A leucine on a loop of the target, an alpha/beta hydrolase from Alphaproteobacteria, marks this binding site. A proline sits beside it, and nearby helices offer a mix of nonpolar and charged side chains. A 69-residue minibinder meets this surface with its first and third helices. All structures and outcomes here are computed predictions, not measurements.

Target sequence: MTTAKLFIHGVPDSPAIWRPLLAALDLGETPVAVPALPGFTASLPAGFPATKEAYAAWAVGQAEALVAAHGPIDIVGHDWGALIAQRVAMLRPDLIRSWAISNAVIEPEYRGHRIARIWNTPLLGEIFMALSKPGKLAEGLAAQGMPADIAHEEAAQWANKDKRRAILKLYRSAKGLSFEHDWARDIDKLPAQGALIWGANDPYVELSVAQRYAANTGTPLSVIDGAGHWAIAERPAEVAEALRRFWAGL

Starting binder sequence: SEELLAHYAEAAELLKALYEELGGTDPELKRLLDEFRAILAKGEEADYDELYDLTWDFAEVAAEVIENI

A model of the two together, with the target as the first chain:
Amino acid sequence: MTTAKLFIHGVPDSPAIWRPLLAALDLGETPVAVPALPGFTASLPAGFPATKEAYAAWAVGQAEALVAAHGPIDIVGHDWGALIAQRVAMLRPDLIRSWAISNAVIEPEYRGHRIARIWNTPLLGEIFMALSKPGKLAEGLAAQGMPADIAHEEAAQWANKDKRRAILKLYRSAKGLSFEHDWARDIDKLPAQGALIWGANDPYVELSVAQRYAANTGTPLSVIDGAGHWAIAERPAEVAEALRRFWAGL
Amino acid sequence: SEELLAHYAEAAELLKALYEELGGTDPELKRLLDEFRAILAKGEEADYDELYDLTWDFAEVAAEVIENI
Repeated sequence: MTTAKLFIHGVPDSPAIWRPLLAALDLGETPVAVPALPGFTASLPAGFPATKEAYAAWAVGQAEALVAAHGPIDIVGHDWGALIAQRVAMLRPDLIRSWAISNAVIEPEYRGHRIARIWNTPLLGEIFMALSKPGKLAEGLAAQGMPADIAHEEAAQWANKDKRRAILKLYRSAKGLSFEHDWARDIDKLPAQGALIWGANDPYVELSVAQRYAANTGTPLSVIDGAGHWAIAERPAEVAEALRRFWAGL
Repeated sequence: SEELLAHYAEAAELLKALYEELGGTDPELKRLLDEFRAILAKGEEADYDELYDLTWDFAEVAAEVIENI
């Protein structure tokens, strides 16, 4: 019996970020869901507040639909999708066979990166978004190791004003990526079947954050040498191998 | 909430400071600043979605002014 997989992307990405990893995983007939965060590829649904709680509740709904058809699932998250995946596993461990996350983790001492602080600052975040051009965004993503075709696809979606507005609301709901007083209090509710997969050179969520989390929780950590924040697209074969080992040991 | 009110109070000060830094004469920036302040003055009755939208509108006009310097 194969376990259905749910893949949740982060900021500023889309489902496209998963294509290199999905190709490397070669999951065959395994049921796979790769939804877009509301507002990231289409217009933001009316009344969707784009808070971290709203995205977590949305992700619970995605997991519920998959579980109804296939039983408990493997959830995989990257960046904000990693934070959301852990939150789903905290809120509804009954839905989750395993959780695997890349290059972000709900960790009580982490205080966010410089861009998160800009986005969390009123007016400065909006000016950042107003001055950001798709071409410069694509160049920046590619320079950080994202494959160029994916970087351009991601950057073209930047023209979606709902995406940029949703990003600011999301980051502000998390006070610029600080979880100490809310989500991090529930780490003990996570199922034991978890894994961290980390690009060693991540400048946004440094490897030391993953190492501290792993040391404090006993969660296995796979380090992907030579990869940055987008390890799932930069080194898809190595990430696929880490995931296969993790799932084989369940 | 108290956190959202504090956020938009900080935003009002930043909007005013940027308006003045850009010369203090752009009529659209002034209109947006005045509207922002009027909504914020409602206190608990302030519509935070309107304040968010006005912050965006102000930022877009300010970015155009910045790019034309």

Each mutant carries a substitution in the binder and is compared with the parent sequence, meaning the best design up to that point.

## Mutant 1: Y52Q

Problem: Would Y52Q make the binder hold the target any differently from the parent sequence?

Solution: No, predicted binding is essentially the same, and the parent stays. In binder helix 3, Tyr52 lies against the target's Arg165 and Lys169 and hydrogen-bonds to the Arg165 backbone. Glutamine instead hydrogen-bonds to target Glu126, which may offset the loss.

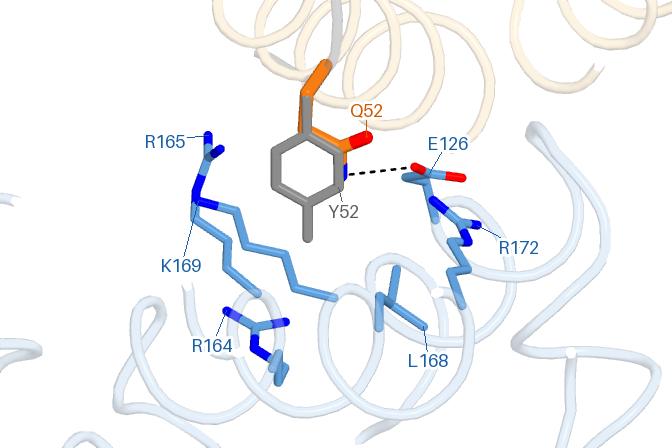
Y52Q near target Glu126, Arg165 and Lys169, with the old side chain gray, the new one orange and target residues blue. Here and below, any dashes link polar atoms that lie close in one sampled model; the description keeps to bonds found in a majority of the models.

## Mutant 2: A63F

Problem: How does A63F alter the interaction between binder and target?

Solution: The predicted interaction is diminished. Ala63, in binder helix 3, rests against target Ala130 and Leu131. With phenylalanine, the binder cannot be placed reliably, perhaps because the ring is too large for so close an approach.

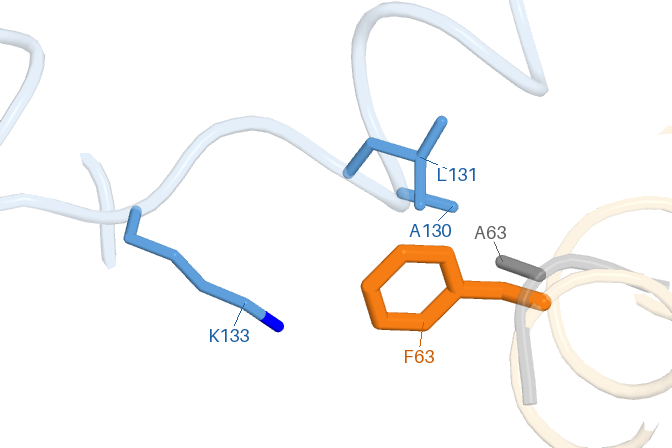
A63F laid onto the parent's pose, beside target Ala130, Leu131 and Lys133.

## Mutant 3: A11F

Problem: Would A11F strengthen the binder's grip on the target?

Solution: No, it weakens the modelled grip. Ala11, in binder helix 1, touches Pro122 in the target loop. The mutant's position is uncertain, but a ring in place of a methyl group could push the helix away.

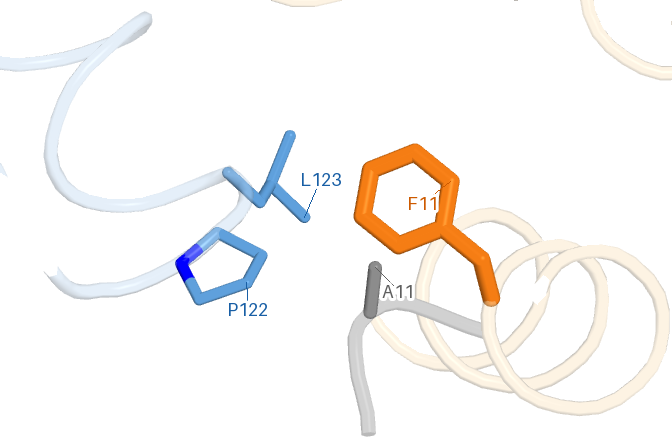
A11F beside target Pro122 and Leu123.

## Mutant 4: W56Y

Problem: Would the binder bind any differently with W56Y?

Solution: Yes, it is predicted to bind more weakly. Trp56, in binder helix 3, spans target Glu126, Met129, Arg164, Arg165 and Leu168. Tyrosine yields no dependable arrangement. Its smaller ring probably covers less of this patch, where even charged residues offer nonpolar stems.

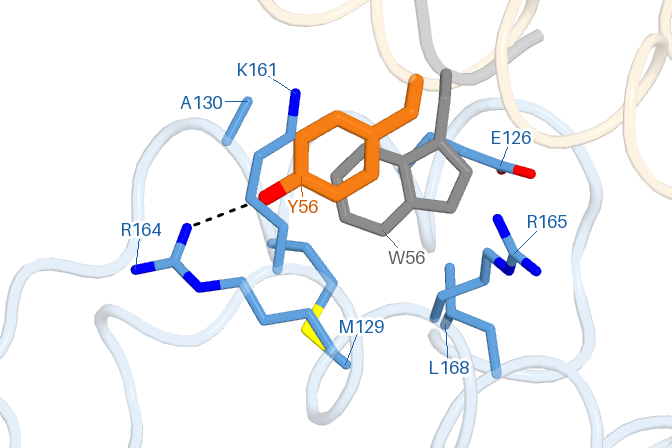
W56Y among target Glu126, Met129, Arg164, Arg165 and Leu168.

## Mutant 5: L18H

Problem: What does L18H do to the interaction?

Solution: The computed interaction is diminished. Leu18, in binder helix 1, meets the target's loop leucine, Leu123. Histidine leaves the docking unresolved, and its polar ring is plausibly a poorer partner for that hydrocarbon side chain.

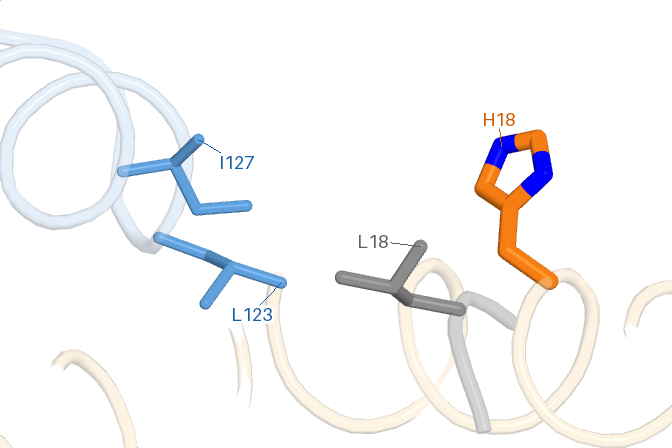
L18H laid onto the parent's pose, near target Leu123 and Ile127.

## Mutant 6: A59Q

Problem: Would A59Q tighten the binder's hold?

Solution: No, the hold is expected to loosen. Ala59, in binder helix 3, sits against target Glu126 and Ile127. No trustworthy complex emerges with glutamine, which suggests too little room for a longer side chain.

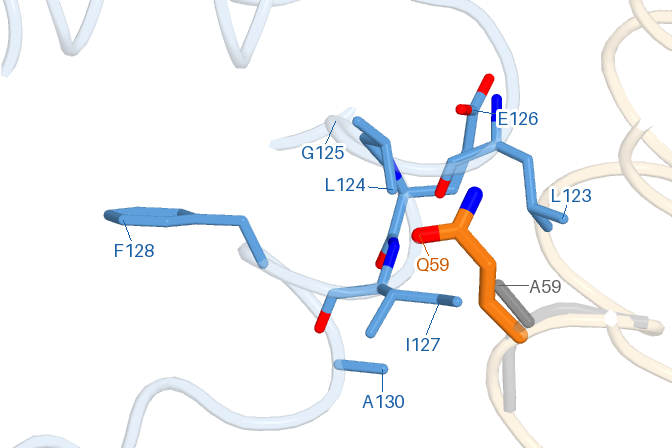
A59Q laid onto the parent's pose, near target Glu126 and Ile127.

## Mutant 7: H7M

Problem: Would H7M change how well the binder binds?

Solution: No, predicted binding is about the same, so histidine stays. His7, in binder helix 1, contacts target Pro122 and Arg172, while methionine keeps only Pro122. Binder Glu10 and Leu14 also lose Pro122, and Leu14 loses target Leu123. The contacts do not explain why these losses cost so little.

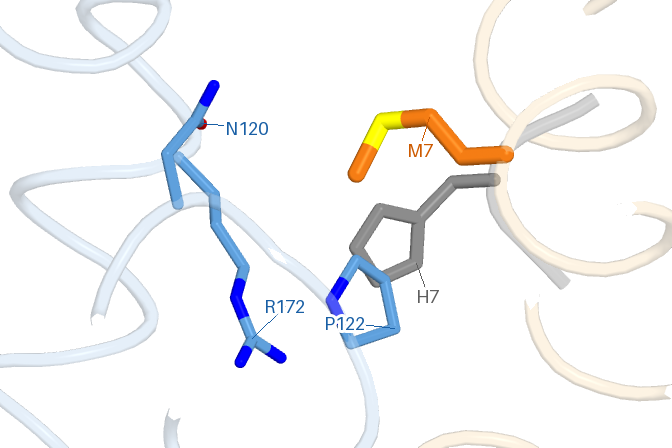
H7M near target Asn120, Pro122 and Arg172.

## Mutant 8: Y52H

Problem: How does Y52H affect the interaction?

Solution: The modelled interaction is diminished, and the mutant's contacts are uncertain. Histidine may be too short to reproduce the bond from binder Tyr52 to the target's Arg165 backbone, and too rigid to reach target Glu126 as glutamine does.

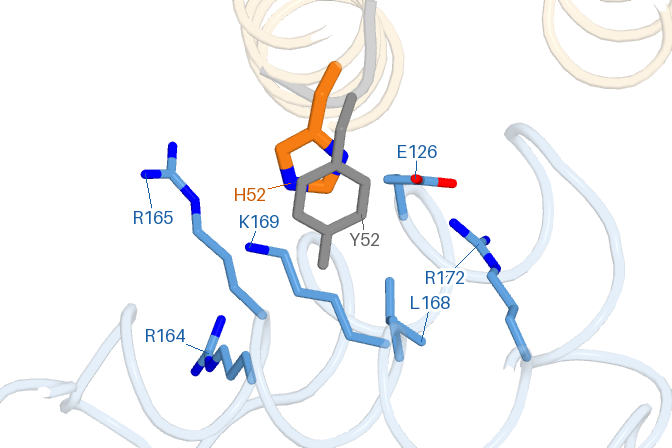
Y52H near target Glu126, Arg165 and Lys169.

## Mutant 9: A59R

Problem: Would A59R strengthen the grip?

Solution: No, the predicted grip weakens. Binder Ala59 touches target Glu126, so arginine could in principle form a salt bridge, yet the binder finds no clear placement. As with glutamine, crowding against target Glu126 and Ile127 is a likely cause.

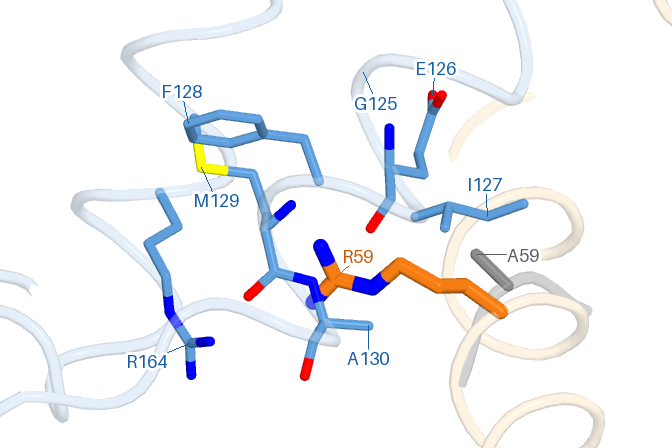
A59R laid onto the parent's pose, near target Glu126, Ile127 and Arg164.

## Mutant 10: L15W

Problem: Would the L15W mutant bind any differently from the parent sequence?

Solution: Yes, weaker binding is predicted. Leu15, in binder helix 1, leans on target Leu123. Tryptophan leaves the binding geometry in doubt. Although hydrophobic, its broad, rigid rings may not fit beside the loop.

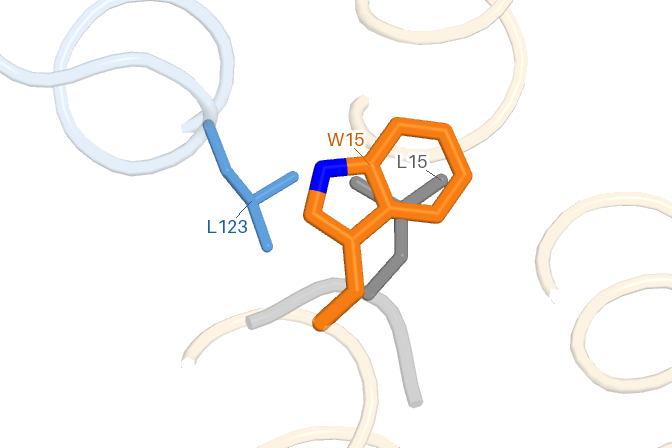
L15W beside target Leu123.

## Mutant 11: A63V

Problem: How does A63V alter the interaction?

Solution: The predicted interaction is enhanced, and this mutant becomes the parent sequence. Valine keeps alanine's contacts with target Ala130 and Leu131, perhaps adding nonpolar surface without phenylalanine's bulk. The gain comes even though binder Glu67 loses its contact with target Leu131 and its salt bridge to target Lys133.

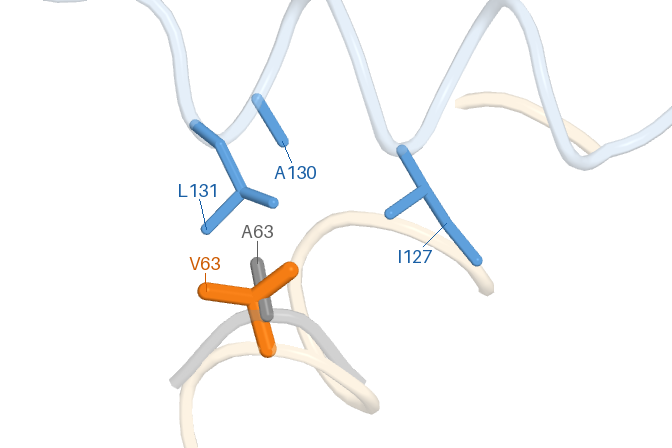
A63V beside target Ile127, Ala130 and Leu131.

## Mutant 12: E3W

Problem: Would E3W give the binder a firmer grip?

Solution: No, the computed grip is weaker. Glu3, early in binder helix 1, forms a salt bridge with target Lys175. Tryptophan touches that lysine but cannot pair with its charge, a probable cost. Binder His7 also loses target Arg172, and binder Glu10 and Leu14 lose target Pro122.

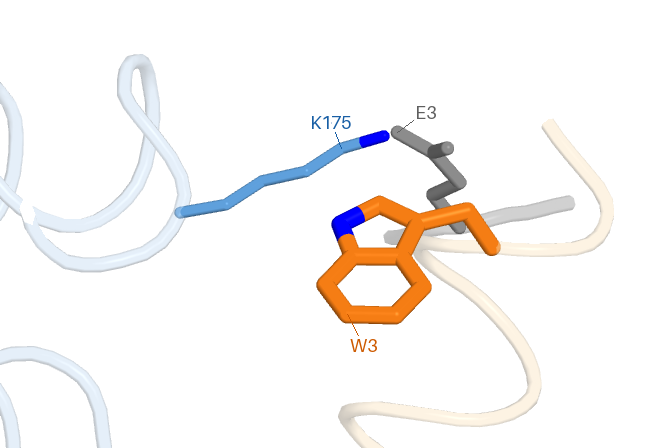
E3W beside target Lys175.

## Mutant 13: T55F

Problem: Would T55F make any difference to binding?

Solution: Yes, predicted binding is far weaker. Thr55, in binder helix 3, nestles against target Leu123 and Glu126. Phenylalanine gives no convincing fit, possibly because its ring wedges the two surfaces apart.

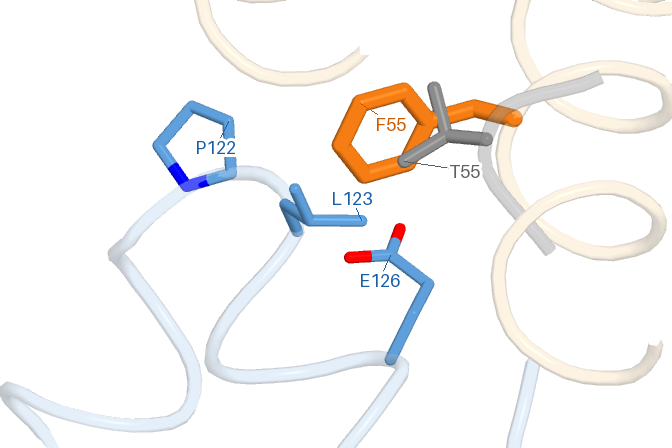
T55F near target Pro122, Leu123 and Glu126.

## Mutant 14: L15M

Problem: What effect does L15M have on the interaction?

Solution: The modelled interaction is greatly enhanced, and Met15 joins Val63 in the parent sequence. Like leucine, methionine contacts target Leu123, but its flexible, unbranched chain may fit better than either leucine or tryptophan. Binder Glu67 regains its salt bridge to target Lys133. However, binder Ala11 and Leu14 lose target Pro122, and binder Leu18 loses target Leu123, so contacts alone do not explain so large a gain.

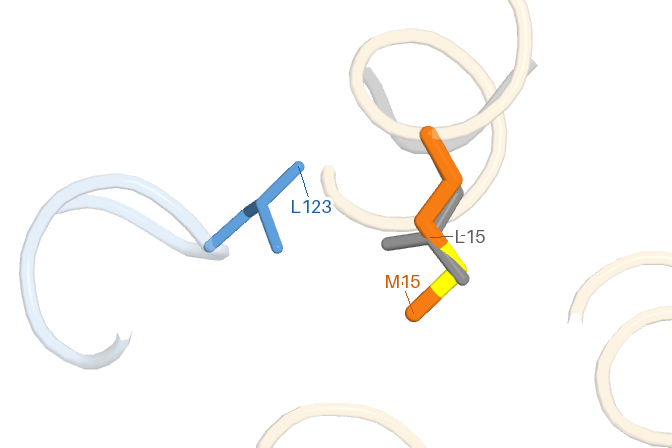
L15M beside target Leu123.

## Mutant 15: T55R

Problem: Would T55R strengthen the binder's hold?

Solution: No, the predicted hold is far weaker. Arginine keeps threonine's contacts with target Leu123 and Glu126 and adds a salt bridge to the latter, but it brings positive charge close to target Arg172. Repulsion may outweigh the new bridge, and the phenylalanine result suggests that bulk matters too.

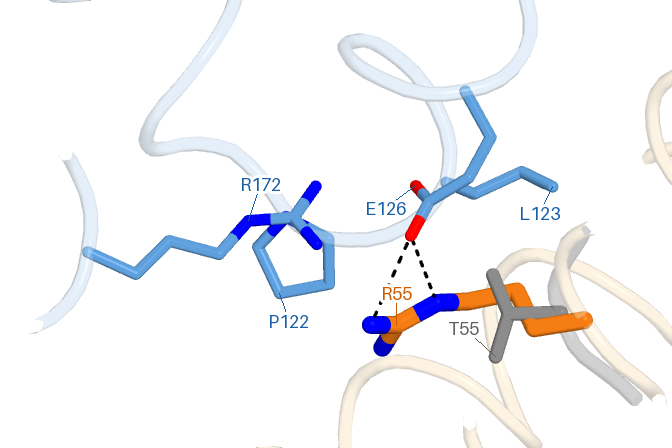
T55R near target Leu123, Glu126 and Arg172.

## Mutant 16: A59I

Problem: Would the binder bind any differently with A59I?

Solution: Yes, it is expected to bind far more weakly. Where alanine fits against target Glu126 and Ile127, isoleucine leaves the complex poorly defined. Polar, charged and nonpolar replacements all fare worse here, which points to size as the constraint.

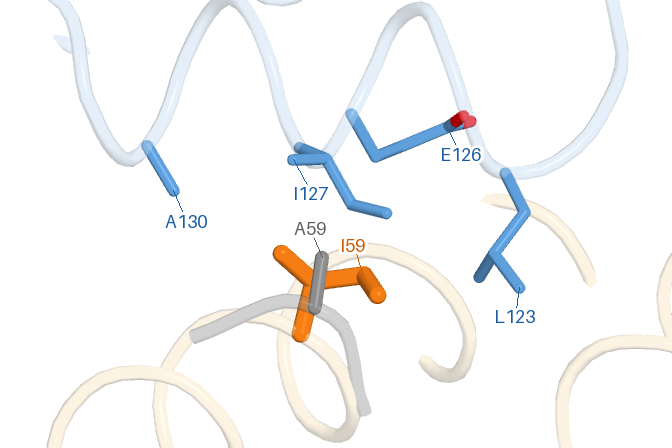
A59I near target Leu123, Glu126, Ile127 and Ala130.

## Mutant 17: V63A

Problem: How does V63A change the interaction?

Solution: The predicted interaction is greatly enhanced, so alanine returns to the parent sequence. Both side chains touch target Ala130 and Leu131. Binder Glu67 regains target Leu131, while binder Tyr52 and Asp53 lose their links to target Arg165, including the hydrogen bond and salt bridge. These shifts do not readily explain the gain. Valine is favored alongside binder Leu15 and alanine alongside Met15, suggesting that the two positions jointly affect how the binder sits.

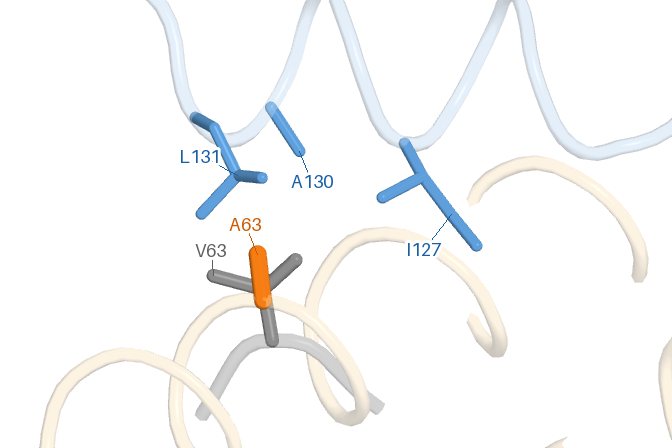
V63A beside target Ile127, Ala130 and Leu131.

## Mutant 18: L14A

Problem: Would L14A strengthen the grip on the target?

Solution: No, predicted binding stays roughly where it is, and leucine is kept. Leu14, in binder helix 1, touches target Leu123, and alanine still reaches it. The rest of the leucine side chain seems to contribute little.

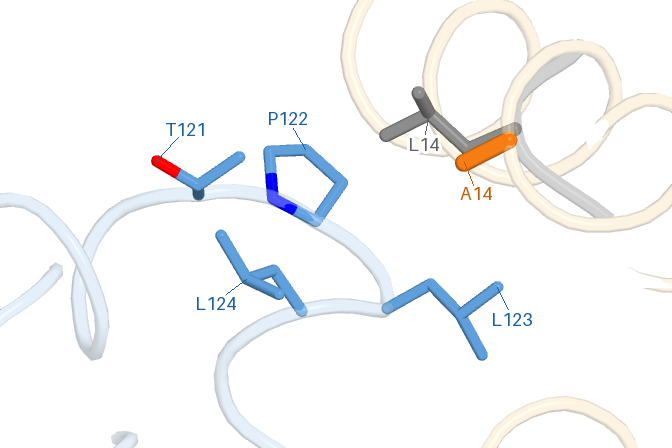
L14A near target Pro122, Leu123 and Leu124.

## The resulting design

The best design is mutant 17. It differs from the start only by L15M, since V63A reverses A63V. It is predicted to bind far better than the start, and its interface is modelled with confidence.

Final binder sequence: SEELLAHYAEAAELMKALYEELGGTDPELKRLLDEFRAILAKGEEADYDELYDLTWDFAEVAAEVIENI

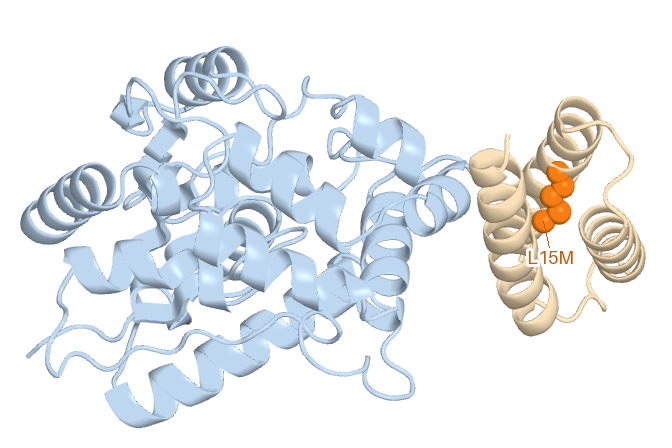
The final complex, with the target pale blue, the binder pale orange and the L15M side chain as orange spheres.

## What this target wants

The predictions favor nonpolar cover for target Leu123, supplied by binder Leu14, Met15, Thr55 and Phe58. Flexible methionine is the best residue tried at binder position 15, and position 14 tolerates alanine. Along binder helix 3, they favor compact Thr55, tiny Ala59 and the broad ring of Trp56, which lies across target Glu126, Met129, Arg165 and Leu168. Binder position 63 does best with a small nonpolar residue, specifically alanine when Met15 is present.

Around this core, binder Glu3, Glu60 and Glu67 pair with target Lys175, Lys161 and Lys133, respectively, though only Glu3 is tested by substitution. In the starting binder, position 7 accepts methionine, and position 52 accepts glutamine but fares worse with histidine.

The predictions disfavor large aromatic residues at binder positions 3, 11, 15, 55 and 63, histidine at 18, tyrosine at 56, arginine at 55 and every enlargement tried at 59. They also suggest rechecking an accepted substitution whenever another part of the interface changes.